Biochemist: How does a small protein grip a patch that mixes greasy side chains, hydroxyl groups and positively charged arginines? That is the problem this bacterial DUF4136 domain-containing protein poses for a 68-residue minibinder.

Target: MADDFACTLLTAEETQAVQGEPFKSAKPSQKITGDLMVSQCYFELPTTVNSIVLTVTRKGEGGRDPSQSWRDIFHREESGRKKEEKEEKEPLKIEGIGDEAFWTGTRVGGALYVLKGNSYIRISVGGAGDQTQKIEKSKALAESVLKRL

Starting binder: SLRRVVAYNLGIKVSDIKRLEQIGKNEYILDLALTDKGGKIEKMTVEANIFLSKKDPYEAFIDVPRIN

Predicted starting complex, target first:
Amino acid sequence: MADDFACTLLTAEETQAVQGEPFKSAKPSQKITGDLMVSQCYFELPTTVNSIVLTVTRKGEGGRDPSQSWRDIFHREESGRKKEEKEEKEPLKIEGIGDEAFWTGTRVGGALYVLKGNSYIRISVGGAGDQTQKIEKSKALAESVLKRL
Amino acid sequence: SLRRVVAYNLGIKVSDIKRLEQIGKNEYILDLALTDKGGKIEKMTVEANIFLSKKDPYEAFIDVPRIN
């Protein structure tokens, strides 16, 4: 059976409040075992393009600390070379949620990453809207998720 | 085709997709070459989750995680 932990962290009422529709299904998928416990949930909304993906990364038994994985992703500036060659790719720091948060955006999509304690989450929100609107929707959903971590 | 669905839902041309390779049930590698306003080509490789609509063959949710 697939790990369904991420699917327990949002309710249909919460997706209705943010996206205008309650999800009609919550499908767990992709589990990486070993050092990290990675749970993913696809919250399918009636309008498919408005759907949501949530990923939760937690420490596995005997595994490495998710905070180290977080530092490897968002605090790799010690290598130096990425700062100069990819300034448009730098994650945008988001204030006011979790212990630390970043928006990672490209021309074709983005997601909000939030660190809380010894876990971090990733939220991808579909639908219309510019980056500012997507960030605000993602923050609202993340607030709900963090209450249940 | 899947390339057409992906291009439509990302708002890009089919020709902008240089590689679309399935690596899991809903997981794909996308190599894109996108033209900006100045005519310069921006190349990127991204992992994507693609979830197709059962109701509309042209509709999909495309979740694009971090750039590799």
């Amino acid at each position: 059976m697939a790990d369904d932990f991420a699917c327990t962290l949002l309710t249909a009422e919460e997706t209705q409040a943010v996206q205008g529709e309650p999800f009609k299904s919550a499908k767990p998928s992709q589990k990486i075992t070993g050092d990290l416990m990675v749970s993913q949930c696809y919250f399918e909304l009636p309008t498919t393009v408005n759907s949501i993906v949530l990923t939760v990364t937690r420490k596995g038994e005997g595994g490495r600390d998710p905070s180290q994985s977080w530092r490897d992703i968002f605090h790799r500036e010690e290598s130096g070379r990425k700062k100069e060659e990819k300034e448009e790719k730098e994650p945008l720091k988001i204030e006011g949620i979790g212990d630390e948060a970043f928006w990672t955006g490209t021309r074709v999509g983005g997601a909000l990453y939030v660190l809380k304690g010894n876990s971090y989450i990733r939220i991808s929100v579909g639908g219309a809207g510019d980056q500012t609107q997507k960030i605000e929707k993602s923050k609202a959903l993340a607030e709900s998720v963090l209450k249940r971590l | 085709s899947l390339r057409r669905v992906v291009a439509y839902n990302l708002g890009i041309k089919v020709s902008d997709i240089k590689r679309l390779e399935q690596i899991g049930k809903n997981e794909y590698i996308l190599d894109l070459a996108l033209t900006d306003k100045g005519g310069k080509i921006e190349k990127m490789t991204v992992e994507a989750n693609i979830f197709l609509s059962k109701k509309d063959p042209y509709e999909a949710f495309i979740d694009v995680p971090r750039i590799n």

Structural biologist: It must replace water with partners suited to each group. Every structure and outcome here is predicted, and none is measured.

Biochemist: Which way does affinity move with the binder changes T35Q/F61M?

Structural biologist: It is predicted to stay about level, so the starting design remains the current lead. Binder position 35 hydrogen-bonds to target R107 through its backbone, which glutamine preserves. Methionine, flexible and hydrophobic, keeps much of phenylalanine's packing, including against target Y42 and V53.

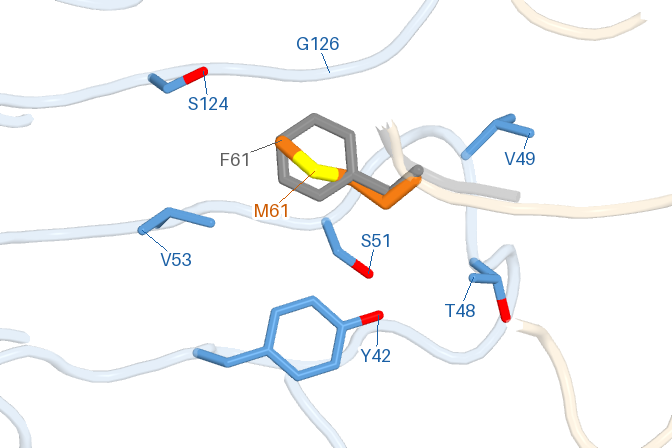
F61M, old side chain gray and new orange, with target residues including Y42, T48 and V53 in blue. The close-ups each come from a single predicted structure, whose polar contacts are dashed; the discussion ignores those that don't recur across predictions.

Biochemist: Suppose someone swaps in K54S/E59Y/V64Y. Is that an upgrade?

Structural biologist: No, a large predicted downgrade. Binder S54 gains hydrogen bonds and Y64 lies against target V108 and G109, but Y59 loses glutamate's hydrogen bonds to the backbone of target T48 and V49. That loss may outweigh the gains.

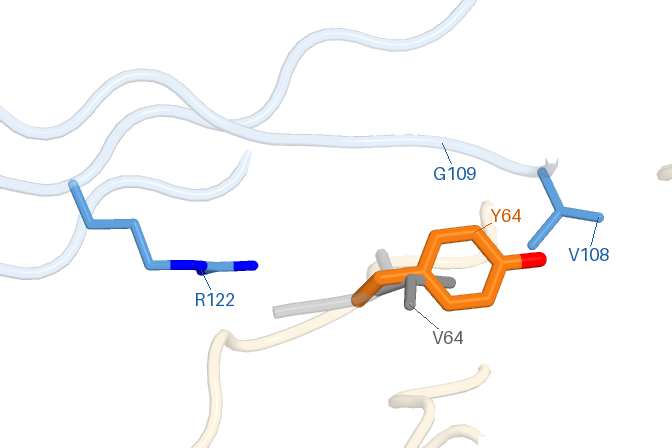
V64Y with target V108, G109 and R122.

Biochemist: What happens to binding with K55Y/A60Q/R66L?

Structural biologist: Predicted binding falls sharply. Removing binder K55 might ease repulsion from target K24, and binder A60 and R66 only graze the target beforehand. The candidate has no reliable placement, so contacts cannot explain the fall.

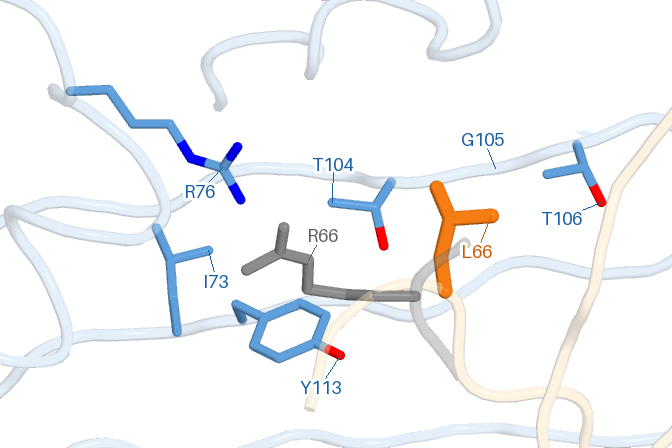
R66L with target I73, T104 and Y113.

Biochemist: Where does affinity go with T35A/D36E?

Structural biologist: Essentially nowhere, as modelled. Binder A35 keeps the backbone hydrogen bond to target R107, which E36 merely brushes, as aspartate does. With glutamine also tolerated, the side chain at 35 seems to matter little.

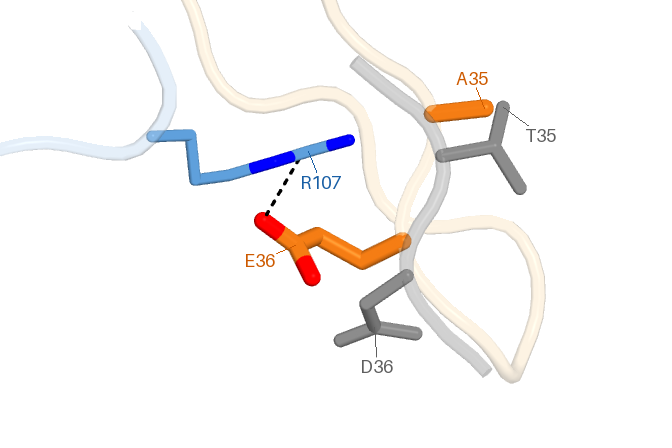
T35A/D36E with target R107.

Biochemist: Would L32R/A60D be an upgrade?

Structural biologist: No, a steep computed downgrade, with no dependable bound arrangement. In the current lead, L32 rests against target V108 and A60 skims target T48 and V49. Either new charge could be costly to shield from water there.

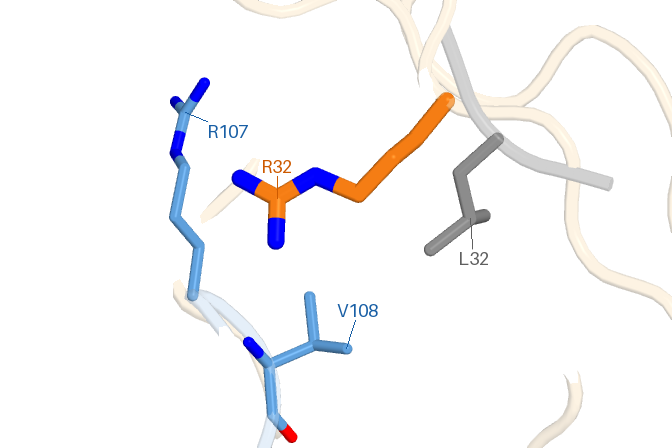
L32R laid onto the earlier design's pose, with target R107 and V108.

Biochemist: How does binding respond to V46F/V64A?

Structural biologist: It is predicted to rise, making this the current lead. Binder F46 reaches target V108, whereas valine has no steady contact. Binder A64 gives up packing there but forms a backbone hydrogen bond with target G110. The ring may take over covering V108, though neither change is tested alone.

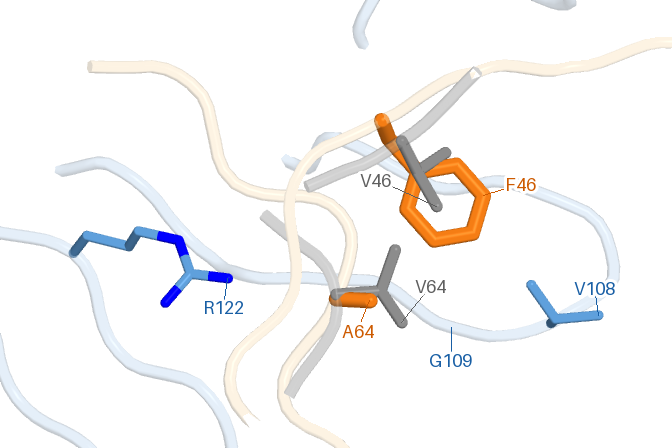
V46F/V64A with target V108, G109 and R122.

Biochemist: Which direction does affinity take with L10Y/L32K/F61L?

Structural biologist: Far downward in the prediction, and no convincing complex emerges. Binder L10 and L32 both touch target V108 beforehand, while F61 spans the patch around target Y42 and V53. Disturbing both hydrophobic areas is probably too much.

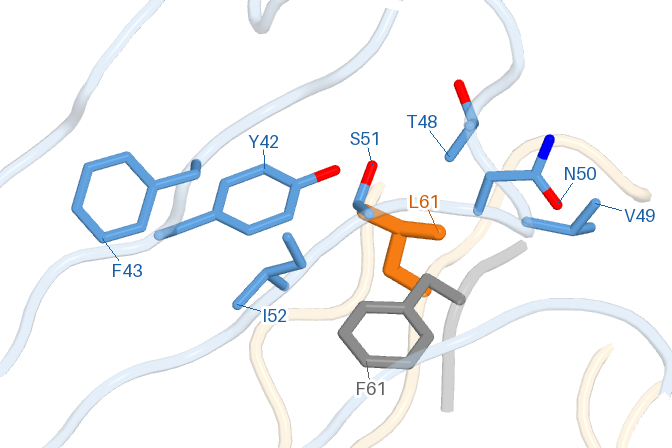
F61L laid onto the earlier design's pose, with target Y42, T48 and S51.

Biochemist: Suppose we take Y8K/N49Q/F51Y. An upgrade?

Structural biologist: Yes, a predicted upgrade, and it becomes the current lead. Binder Y51 keeps the ring contacts with target Y42 and V53 and adds a hydrogen bond to target Q40. Binder Q49 bonds to Q40 as asparagine does, and position 8 stays off the interface. The added hydroxyl may help, but its effect is not isolated.

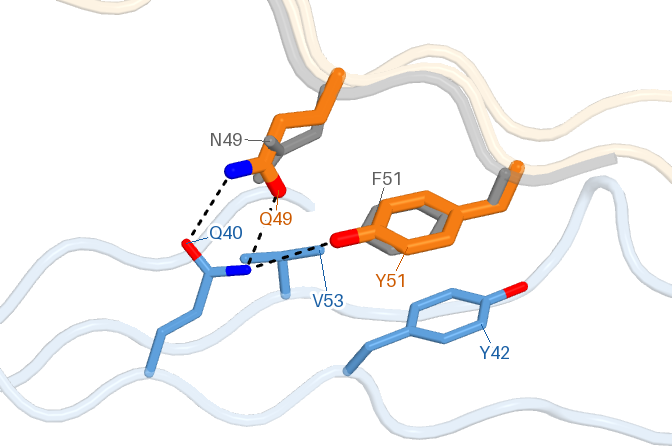
N49Q/F51Y with target Q40, Y42 and V53.

Biochemist: What becomes of binding with L32I/A60D?

Structural biologist: It is expected to drop heavily. The binder shifts, I32 scarcely reaches target V108, and binder E59 loses its hydrogen bonds to the backbone of target T48 and V49. Isoleucine's different branching could be responsible, as could a second acid beside E59.

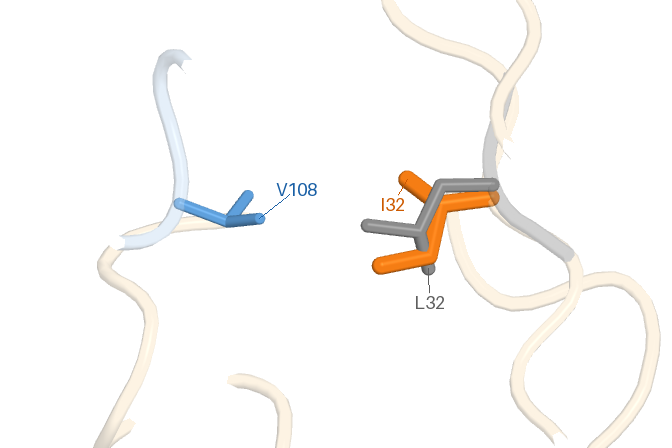
L32I with target V108.

Biochemist: Which way does E42K/A64I move affinity?

Structural biologist: Steeply downward, by prediction. Reversing the charge at binder position 42 removes its salt bridge with target R107, a plausible cause. Binder I64 gains packing against target V108 and a backbone hydrogen bond to target R122, but loses the bond to target G110.

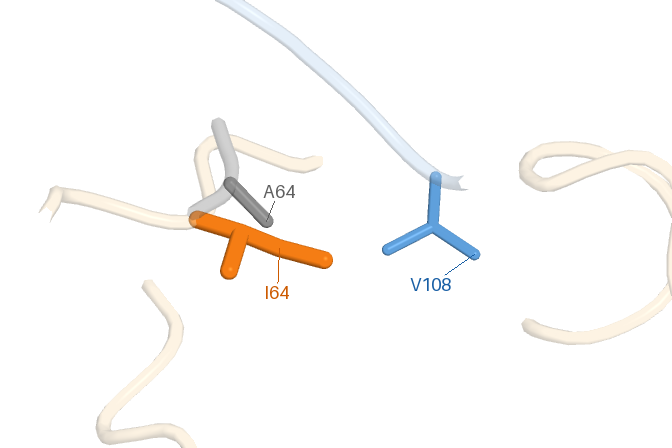
A64I with target V108.

Biochemist: Would swapping in L32F/I67W improve binding?

Structural biologist: No, it is a major predicted downgrade. Beforehand, binder L32 meets target V108, and binder I67 nestles against target I73, T104 and Y113. The bulkier rings may not fit, but their placement is too uncertain to tell.

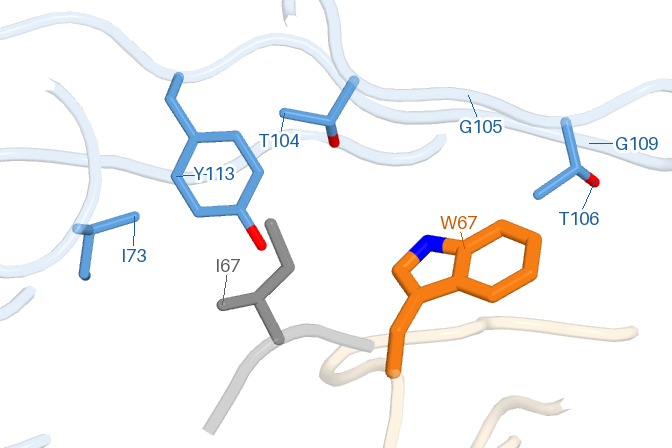
I67W laid onto the earlier design's pose, with target I73, T104 and Y113.

Biochemist: What happens in the D36W/K55F/A60W candidate?

Structural biologist: Computed binding weakens greatly, leaving no trustworthy docking. In the current lead, D36 and A60 make only glancing contact, and K55 sits near target K24. These sparse contacts do not explain the result, though three large aromatics might crowd the rim.

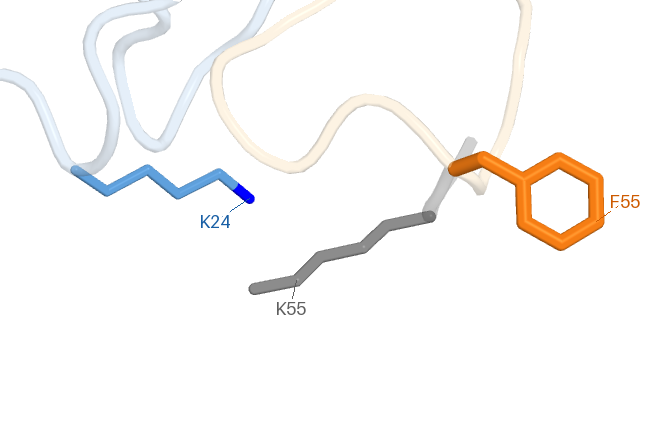
K55F laid onto the earlier design's pose, with target K24.

Biochemist: Where does affinity head with L34E/L52A?

Structural biologist: A long way down, as modelled, with no settled bound position. Binder L34 originally leans on target R107, while L52 hardly meets target T48. Glutamate might seem a natural partner for arginine, but arginine also has a hydrocarbon stem, which leucine may suit better.

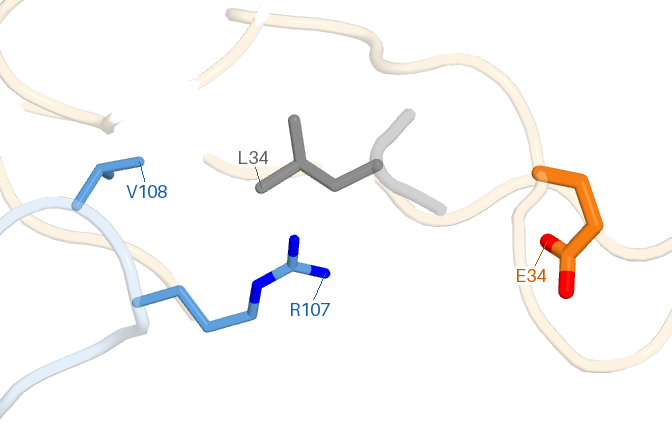
L34E laid onto the earlier design's pose, with target R107 and V108.

Biochemist: Suppose the changes are F61T/R66K. Is that a step up?

Structural biologist: No, a big predicted step down. Binder T61 hydrogen-bonds to target Y42, S51 and T48 but abandons the ring's contacts with target I52, V53, S124 and G126. Binder K66 also loses arginine's hydrogen bond to target Q40. The new polar bonds apparently cannot cover these losses.

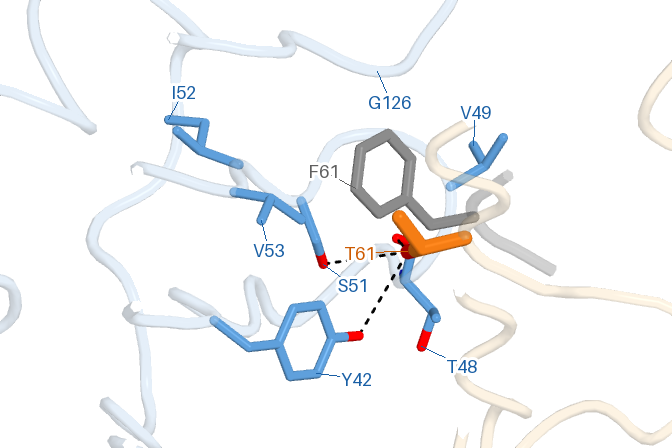
F61T with target Y42, T48, S51 and V53.

Biochemist: How does binding fare with Y51F/E59Y?

Structural biologist: It is predicted to fall markedly. Binder F51 loses the hydrogen bond to target Q40. Binder Y59 still touches target V49 but no longer bonds to that loop's backbone. Both candidates containing E59Y fare badly, suggesting that the carboxylate matters, although other changes accompany it each time.

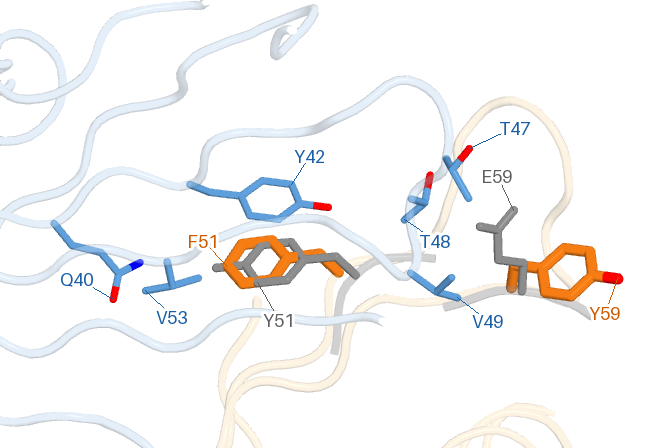
Y51F/E59Y with target Q40, Y42, T48 and V49.

Biochemist: Which direction does affinity move with A64V/P65I?

Structural biologist: Upward in the prediction, so this becomes the current lead. Binder V64 trades the bond to target G110 for packing against target V108 and a backbone hydrogen bond to target R122. Binder I65 lies against R122, replacing proline's backbone bond to it and contact with target T106, which binder F46 now reaches. Removing proline may let the strand adjust, but the changes share the credit.

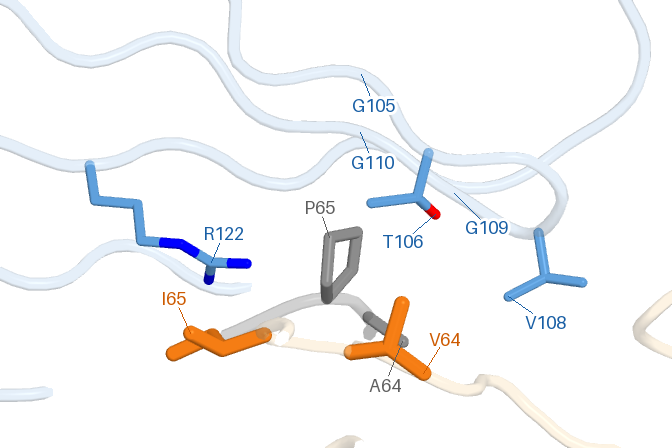
A64V/P65I with target T106, V108, G110 and R122.

Biochemist: Which design comes out best overall?

Structural biologist: That one, with a confidently modelled interface and far better predicted binding than the start. It carries Y8K/V46F/N49Q/F51Y/P65I, with position 64 back to valine.

Final binder: SLRRVVAKNLGIKVSDIKRLEQIGKNEYILDLALTDKGGKIEKMTFEAQIYLSKKDPYEAFIDVIRIN

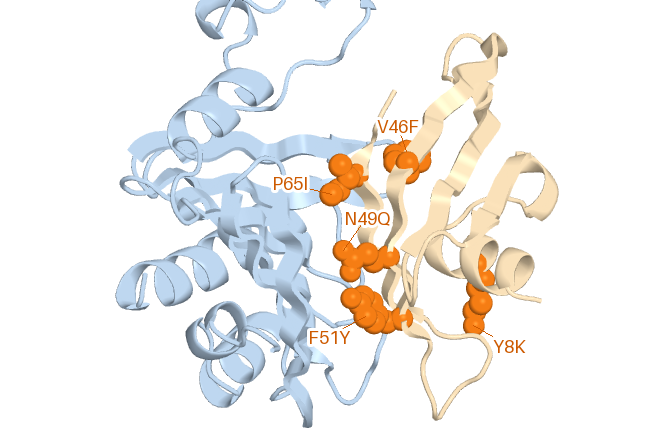
The whole final complex, target pale blue and binder pale orange, with side chains that differ from the start as orange spheres.

Biochemist: So what does this target want from a binder?

Structural biologist: The predictions favor hydrophobic cover in two places. Binder L10, L32, F46 and V64 gather around target V108, while binder F61 and Y51 meet target Y42. Position 61 seems to need broad nonpolar reach, with methionine tolerated. Position 64 appears in improved designs as either alanine or valine.

They also favor giving two target arginines both an acid and a greasy neighbour: binder E42 and L34 for target R107, and binder D63 and I65 for target R122. Binder E59 holds the backbone of target T48 and V49, and the amide of binder Q49 suits target Q40.

The warnings come from combined changes, so individual blame is uncertain. Still, the predictions argue against replacing binder L32, putting charge or bulk at 60, shrinking 61 to leucine or threonine, making 34 acidic, or giving up the glutamates at 42 and 59.